# Nanobody mutations at a helix and loop of a GAF domain protein

An alanine near the end of a helix was the most distinctive residue of this site, because the modelled nanobody came close enough to bond with it backbone to backbone. The target was a GAF domain-containing protein from Alphaproteobacteria. All structures and binding outcomes here were computed, and none was measured.

Target sequence: MTTLTVDLSVLMRAQTQLNQPYSLFQTVQDICEARFGFRFLTVLKNLPGTGNVMRMHSSEPDYPTGALKPMGLTEWGKVVLDGGQSWLGNSREDVLWAFPDAELILSKGCEACACAPVVWAGRCVGVLSLNAARDSYSSEDMTDINLIAQTLAPALI

Starting nanobody (VHH): ELQLVESGGGLVQAGGSLTVSCAASGFGFSDYMMHWSRQAPGKERELVATIKPQGRADYADTVKGRFTISRDNAKNTLYLQMNSLKPEDTAMYYCARTVVDEHSGWYWGQGTQVTVSG

Modelled complex:
């Protein structure tokens, strides 16, 4: 059994547990921590027609859930939210390009961000993001992160 | 079947060097972050070093510049090279990873003792 097959089996079981969506979010967080590591991890829900995303989960207490972010009209939003494409930033400039709140991300020592869209019926319904120091994530990591992210769809539709 | 078996500990003079190793089995070693932790008598276990699957490492301030974590993914083996050893480095050293199943937490081996005499 491949490592990813093990991850997906655990996540399919997590979807059956009570206390949703928190059980699923926590399981994704725990798997991502064990596999790739991060300084902090978030799950965003895309709110169609509003130009906003909502933070549904955060591993960082200073970044509470419920926050709205106007990401829909950003260049990052065109790639990830509109295009449904994953995005991997690996530098201070990449973080500054991507996020209106880049200074807070950088203050945590994060110069890398792996963003995996959750795509349902051809539309991006949310984004799983891992944040860490420069050069923390590879394209091989993104392949697995993208598939792990898809398990979030039931919590974001 | 998850196993982490540490070895290579021993008695070393202050200022000396030692490498400890960890043989991993029962999981896809190359796909996981791996860690070294240590526990001195009467103290809490502390994280010493971490290493990502692709090899990027991070260190506790107390060992930075003296210790080097590395991995050989082909041999499923984790290493900790310890240089400029001090008596305060005396501890049981544990190879570790996090476990996600229904029991989130740490899994570590039996440990290998490193004793630094002044």
């Amino acid at each position: 059994m491949t490592t990813l097959t093990v991850d997906l089996s655990v996540l399919m079981r997590a979807q059956t547990q009570l206390n949703q969506p928190y059980s699923l979010f926590q399981t994704v967080q725990d798997i991502c921590e064990a596999r790739f590591g991060f300084r902090f991890l978030t799950v965003l829900k895309n709110l169609p027609g509003t130009g906003n995303v909502m933070r549904m989960h955060s591993s960082e207490p200073d970044y509470p859930t419920g926050a709205l972010k106007p990401m829909g009209l950003t260049e990052w939003g065109k790639v990830v939210l509109d295009g449904g494409q994953s995005w991997l930033g690996n530098s201070r400039e990449d973080v500054l390009w991507a996020f209106p709140d880049a200074e807070l991300i950088l203050s945590k020592g994060c110069e890398a961000c792996a963003c995996a869209p959750v795509v349902w019926a051809g539309r991006c319904v949310g984004v799983l993001s891992l944040n860490a120091a420069r050069d923390s994530y590879s394209s091989e990591d993104m392949t697995d992160i993208n598939l792990i992210a898809q398990t979030l769809a039931p919590a974001l539709i | 079947e998850l196993q982490l078996v540490e070895s290579g500990g021993g008695l070393v003079q202050a200022g000396g060097s030692l490498t400890v190793s960890c043989a991993a089995s029962g999981f896809g070693f190359s796909d996981y972050m791996m860690h070294w932790s240590r526990q001195a008598p009467g103290k809490e276990r502390e994280l010493v070093a971490t290493i990502k699957p692709q090899g990027r490492a991070d260190y506790a301030d107390t060992v930075k510049g003296r210790f080097t974590i590395s991995r050989d993914n082909a041999k499923n083996t984790l290493y900790l090279q310890m240089n400029s050893l001090k008596p305060e480095d005396t501890a049981m050293y544990y190879c570790a990873r996090t476990v996600v199943d229904e029991h989130s937490g740490w899994y570590w081996g039996q440990g290998t003792q490193v004793t630094v005499s002044g």

Numbering runs sequentially along each chain, without an antibody scheme. The alanine was target A34, and its partner was binder M33 in CDR1. Beside it, binder D31 and Y32 lay against target T3 and R35. CDR2 met the target's R134 to S136 loop, while CDR3 reached helix residues D30 and I31. Each candidate was made from the working design, meaning the best so far, and compared with it.

## Around the helix end and its neighboring loop

The binder mutation T98F left predicted affinity about level and was not kept. Threonine and phenylalanine alike only grazed target A34 from this CDR3 position, and binder S104 lost its hydrogen bond to target D30.

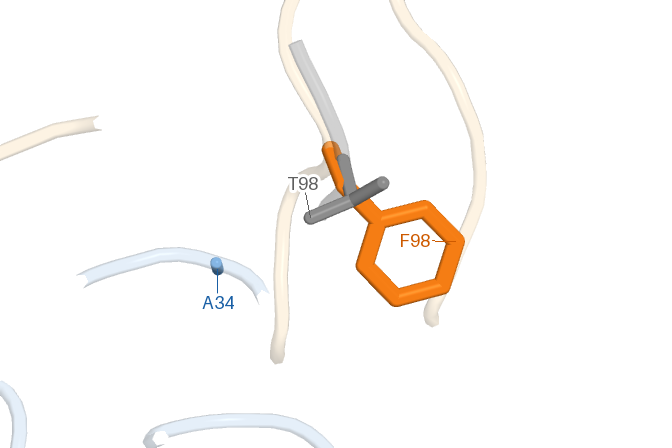
T98F beside target A34, with the old side chain in gray, the new one in orange and the target in blue. Only one of the repeated predictions is pictured each time, with dashes for its possible hydrogen bonds; the text goes by what most predictions agree on, which may be fewer bonds.

K52L, in CDR2, was predicted to bind far more weakly. The lysine had rested against target S136, and with leucine the nanobody could not be placed reliably. A branched hydrocarbon may suit this polar loop less well than a long, flexible, charged chain, though there were no dependable new contacts to check that against.

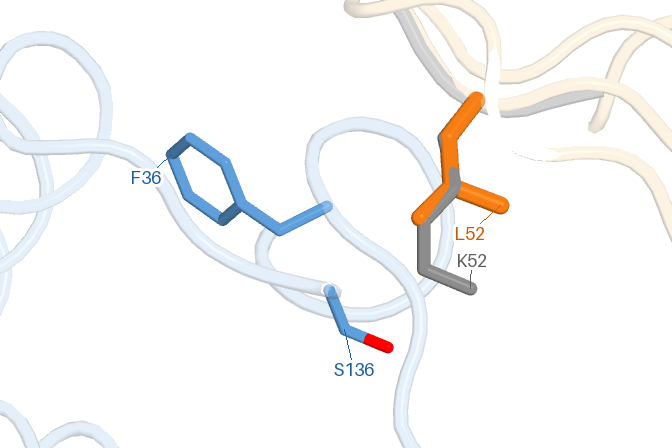
K52L laid onto the earlier design's pose, with target F36 and S136.

Y32S also came out far behind in the prediction. This CDR1 tyrosine had covered target T3, A34 and R35, whereas the serine candidate gave no trustworthy binding geometry. Serine retains a hydroxyl but little of the bulk, so it was probably too small to cover the helix end.

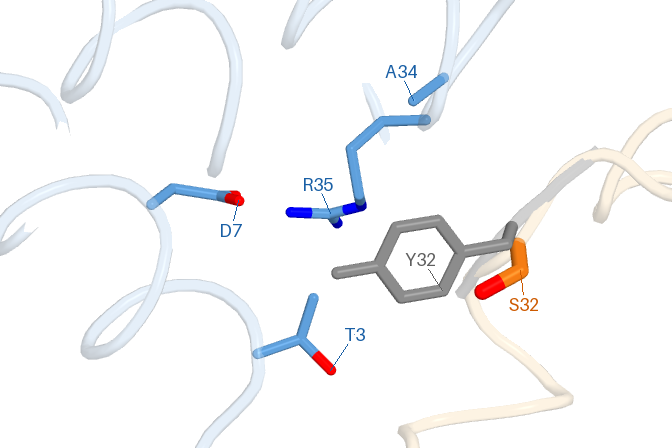
Y32S superimposed on the earlier design's pose, with target T3, D7, A34 and R35.

With M33V, the modelled interaction got stronger, and this became the working design. Both residues made the backbone hydrogen bond to target A34, but methionine lay against target F36 and G37, and valine against A34 and F36. Valine is compact and favors an extended backbone, which may have steadied that bond while leaving less side-chain motion to be frozen on binding.

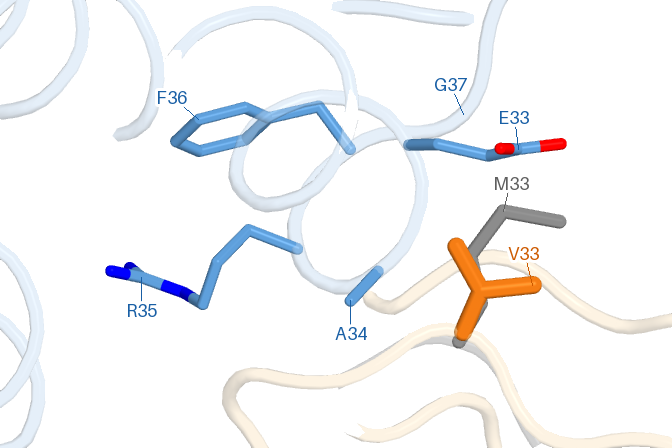
M33V with target E33, A34, R35, F36 and G37.

The calculation favored Q54S, which was carried forward too. In the working design, this CDR2 glutamine had been hydrogen bonding to target S138 and D141. Serine bonded instead to the backbone of target D135 and S136 and nestled against S136, while binder S104 gained packing against target D30. A short hydroxyl side chain plausibly gripped the loop at closer range, with less flexibility to give up.

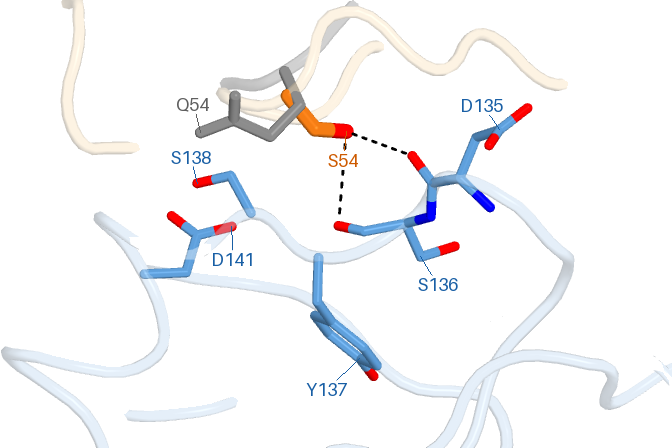
Q54S with target D135, S136, Y137, S138 and D141.

## CDR1 and CDR3 along the helix

Predicted affinity was lower for V100I, so valine stayed. Either side chain touched target D30 and I31 from CDR3, but with isoleucine, binder K52 lost contact with target F36 and binder S104 no longer packed against D30. The extra carbon may have nudged the nanobody out of an already snug fit.

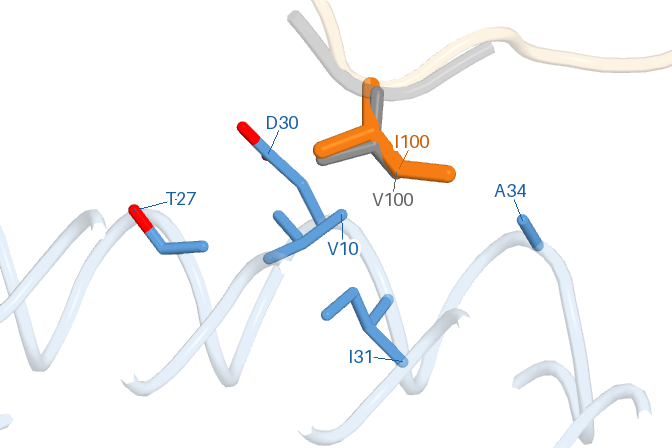
V100I with target V10, T27, D30, I31 and A34.

Y32M made little difference to the prediction, and tyrosine was retained. Methionine still covered target A34 and R35 but gave up T3. Elsewhere, binder V33 and R56 picked up packing against target A34 and S136 respectively, while binder S104 lost its packing against D30. Read alongside Y32S, this suggested that position 32 needed a sizeable nonpolar surface, which did not have to be aromatic.

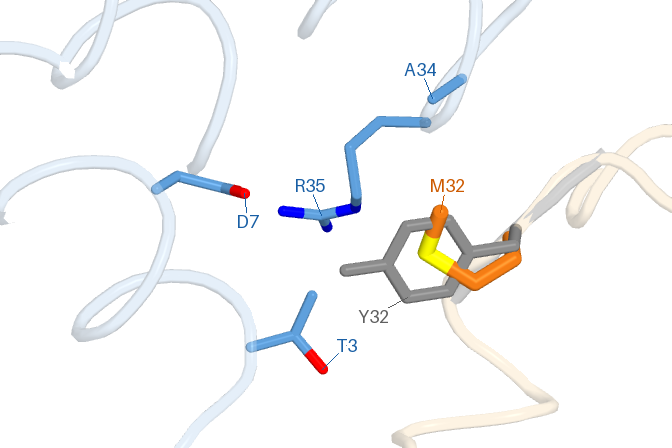
Y32M with target T3, D7, A34 and R35.

The double mutation G28T/T98F came out ahead in the prediction, and both changes entered the working design. Position 28 in CDR1 only brushed target T3, before and after. At 98, threonine had skimmed target E33 and A34, whereas the phenyl ring lay across D30, E33 and A34. Binder R56 also gained packing against target S136.

Even acidic side chains offer methylene groups for a ring to rest on. However, T98F alone had been neutral in the starting design, so this candidate could not show whether T28 or the intervening mutations made the difference.

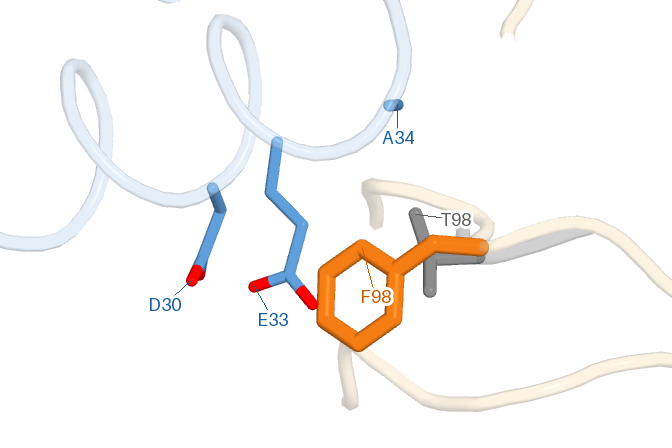
The T98F mutation of G28T/T98F, with target D30, E33 and A34.

## Contacts with the target's backbone

R56H was disfavored by the calculation and dropped. The CDR2 arginine had donated a hydrogen bond to the backbone of target R134 and leaned on S136. Histidine kept only the S136 contact, probably because it was too short to reach the carbonyl.

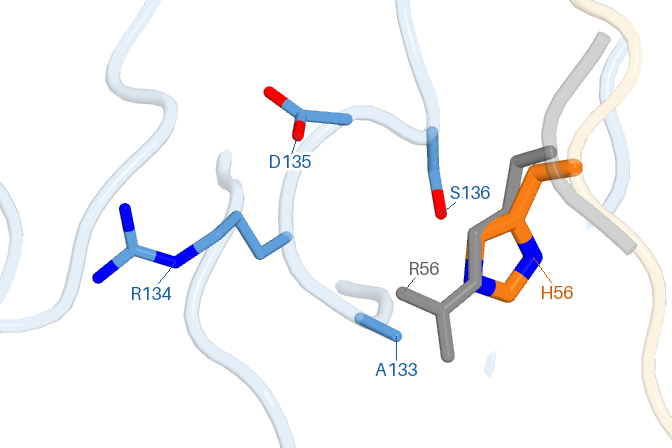
R56H with target A133, R134, D135 and S136.

The modelled interaction got much weaker with V33R. Valine had sat against target F36 while its backbone bonded to A34, and the arginine candidate had no reliable docking position. A long, charged side chain was presumably hard to accommodate where the main chains approached so closely.

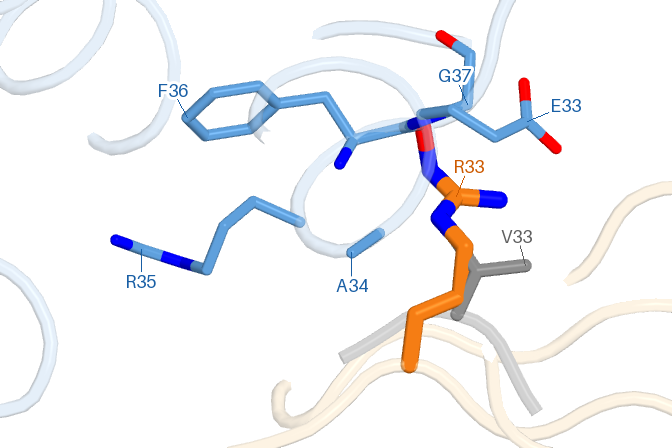
V33R with target E33, A34, R35, F36 and G37.

## The acidic helix face and nearby CDR contacts

W106Y, in CDR3, was predicted to bind more tightly and joined the working design. Tryptophan had made only glancing contact with target E33, whereas tyrosine formed a hydrogen bond to it. The hydroxyl at the tip of the ring was apparently better placed for the glutamate than the indole NH had been.

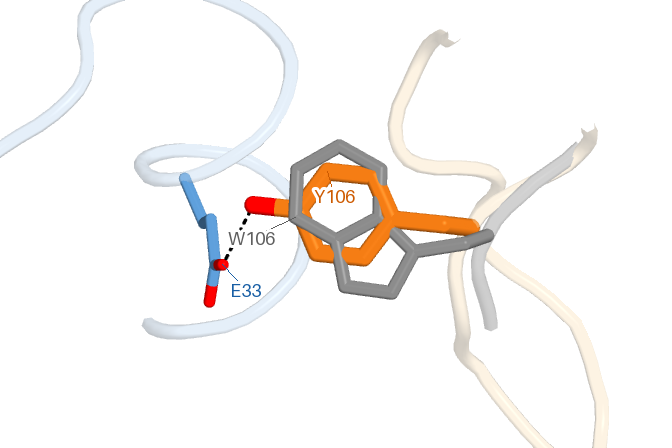
W106Y with target E33.

For F98Y, predicted affinity was far lower. Phenylalanine had spanned target D30, E33 and A34, and adding a hydroxyl left no dependable model of the complex. That group may have collided with the helix or been buried without a partner. A hydroxyl near acidic residues is useful only if it has the room and the angle to bond.

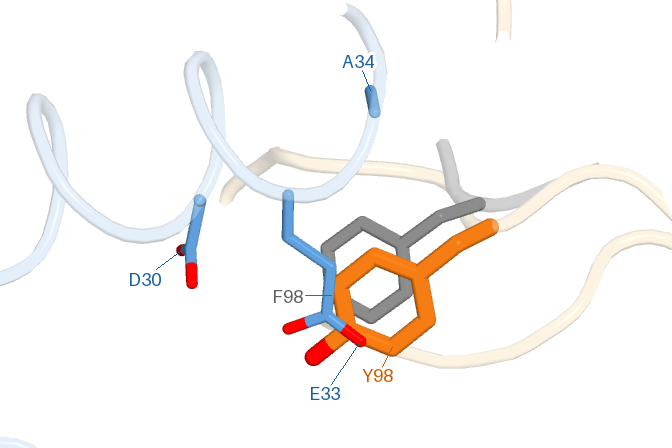
F98Y overlaid on the earlier design's pose, with target D30, E33 and A34.

D31Q/P53Y fell far behind in the prediction. In CDR1, glutamine preserved the hydrogen bond to target T3 and the backbone hydrogen bond to R35, but lost the aspartate's packing against R35. In CDR2, proline had lightly touched target R35 and D141, and tyrosine found no consistent partner. Binder K52 also left target F36, and binder S54 lost its bonds to the backbone of D135 and S136.

Removing the proline may have loosened CDR2, and removing a negative charge near target R35 may have cost attraction. Neither mutation was tried alone, so the loss could not be assigned to either.

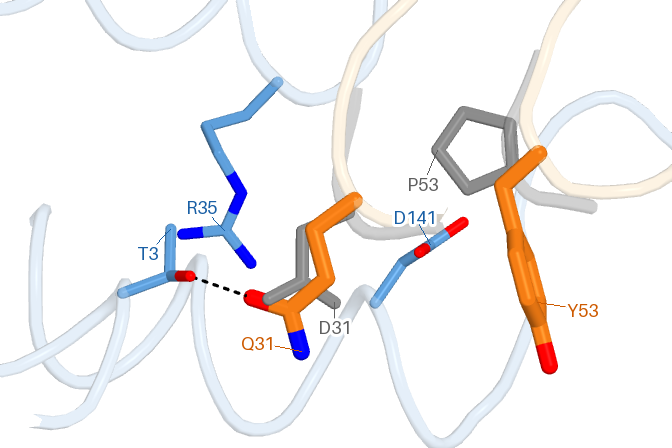
D31Q/P53Y with target T3, R35 and D141.

The reversion F98T was strongly disfavored by the calculation. Threonine held on to target A34 but not D30 or E33. Binder S104 also lost its packing against D30, and binder Y106 its hydrogen bond to E33. Since T28 remained, this candidate isolated the phenylalanine: in this background it mattered greatly, perhaps by positioning its CDR3 neighbors as well as covering the helix.

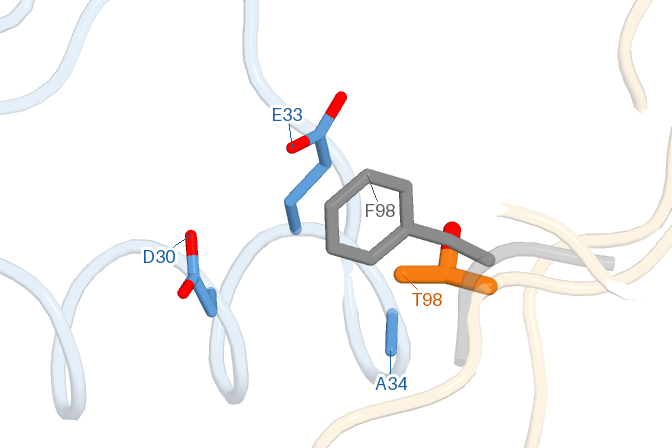
F98T with target D30, E33 and A34.

## The loop backbone and the helix end

R56K was predicted to bind more weakly, and arginine stayed. Lysine retained the positive charge and the contact with target S136, but the hydrogen bond to the R134 backbone disappeared, as did the one from binder S54 to the D135 backbone. Together with R56H, this pointed to the reach and shape of arginine's guanidinium group, since charge alone did not replace it.

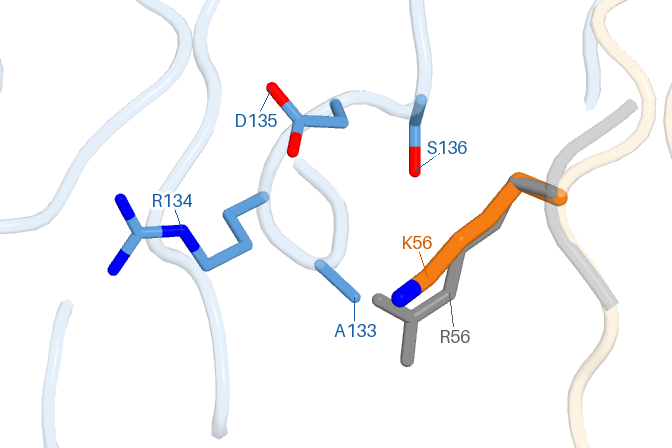
R56K with target A133, R134, D135 and S136.

V33W came out behind in the prediction and was set aside. Valine's contacts with target A34 and F36 were gone, and the nanobody adopted a different pose, with tryptophan against target T74, F99 and P100. As with arginine, the likely cause was a lack of room at the helix end, so the new contacts belonged to another binding mode.

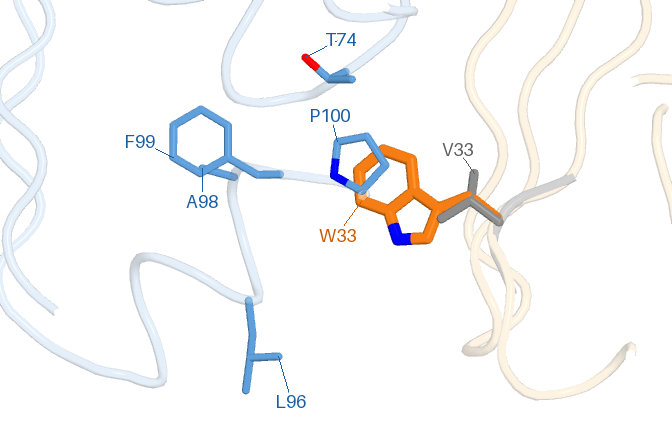
V33W with the old binder laid onto the new pose, showing target T74, L96, A98, F99 and P100.

## The interface as a whole

The best design overall carried G28T/M33V/Q54S/T98F/W106Y. Its predicted affinity was far higher than that of the start, and its interface was modelled with confidence.

Final sequence: ELQLVESGGGLVQAGGSLTVSCAASGFTFSDYVMHWSRQAPGKERELVATIKPSGRADYADTVKGRFTISRDNAKNTLYLQMNSLKPEDTAMYYCARFVVDEHSGYYWGQGTQVTVSG

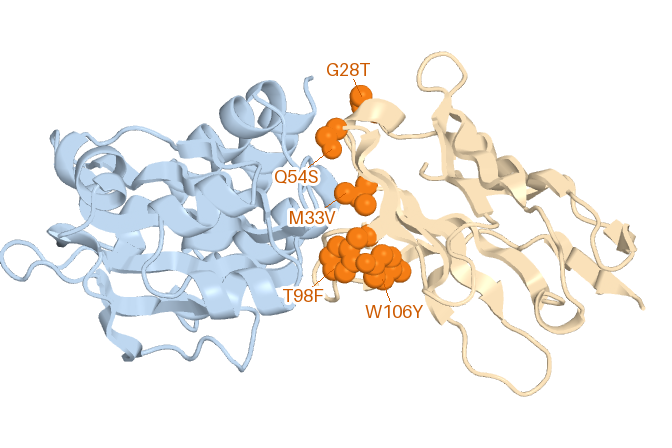
The final complex, with the target in pale blue, the binder in pale orange and the side chains that differ from the start as orange spheres.

At the helix end, the predictions favored a compact hydrophobic residue at binder position 33, with valine touching target F36 and its backbone bonded to A34. Position 32 needed bulk over target A34 and R35, which tyrosine and methionine supplied about equally. Binder D31 and P53 were best left in place, though they were only tested together, and the contribution of T28 remained unresolved.

Along the helix, the calculation preferred phenylalanine at binder 98 across target D30, E33 and A34, valine at 100 against D30 and I31, and tyrosine at 106 bonding to E33, with binder S104 bonding to D30. At the target's R134 to S136 loop, it preferred polar side chains of particular lengths: lysine at binder 52 for packing, and a short serine at 54 and a long arginine at 56 for hydrogen bonds to the backbone.

The changes to avoid, according to the predictions, were arginine or tryptophan at 33, serine at 32, leucine at 52 and loss of the ring at 98 once it lay on the helix. Even the conservative-looking F98Y, V100I and R56K were disfavored, suggesting that this site wanted side chains matched in size and reach as well as in chemistry.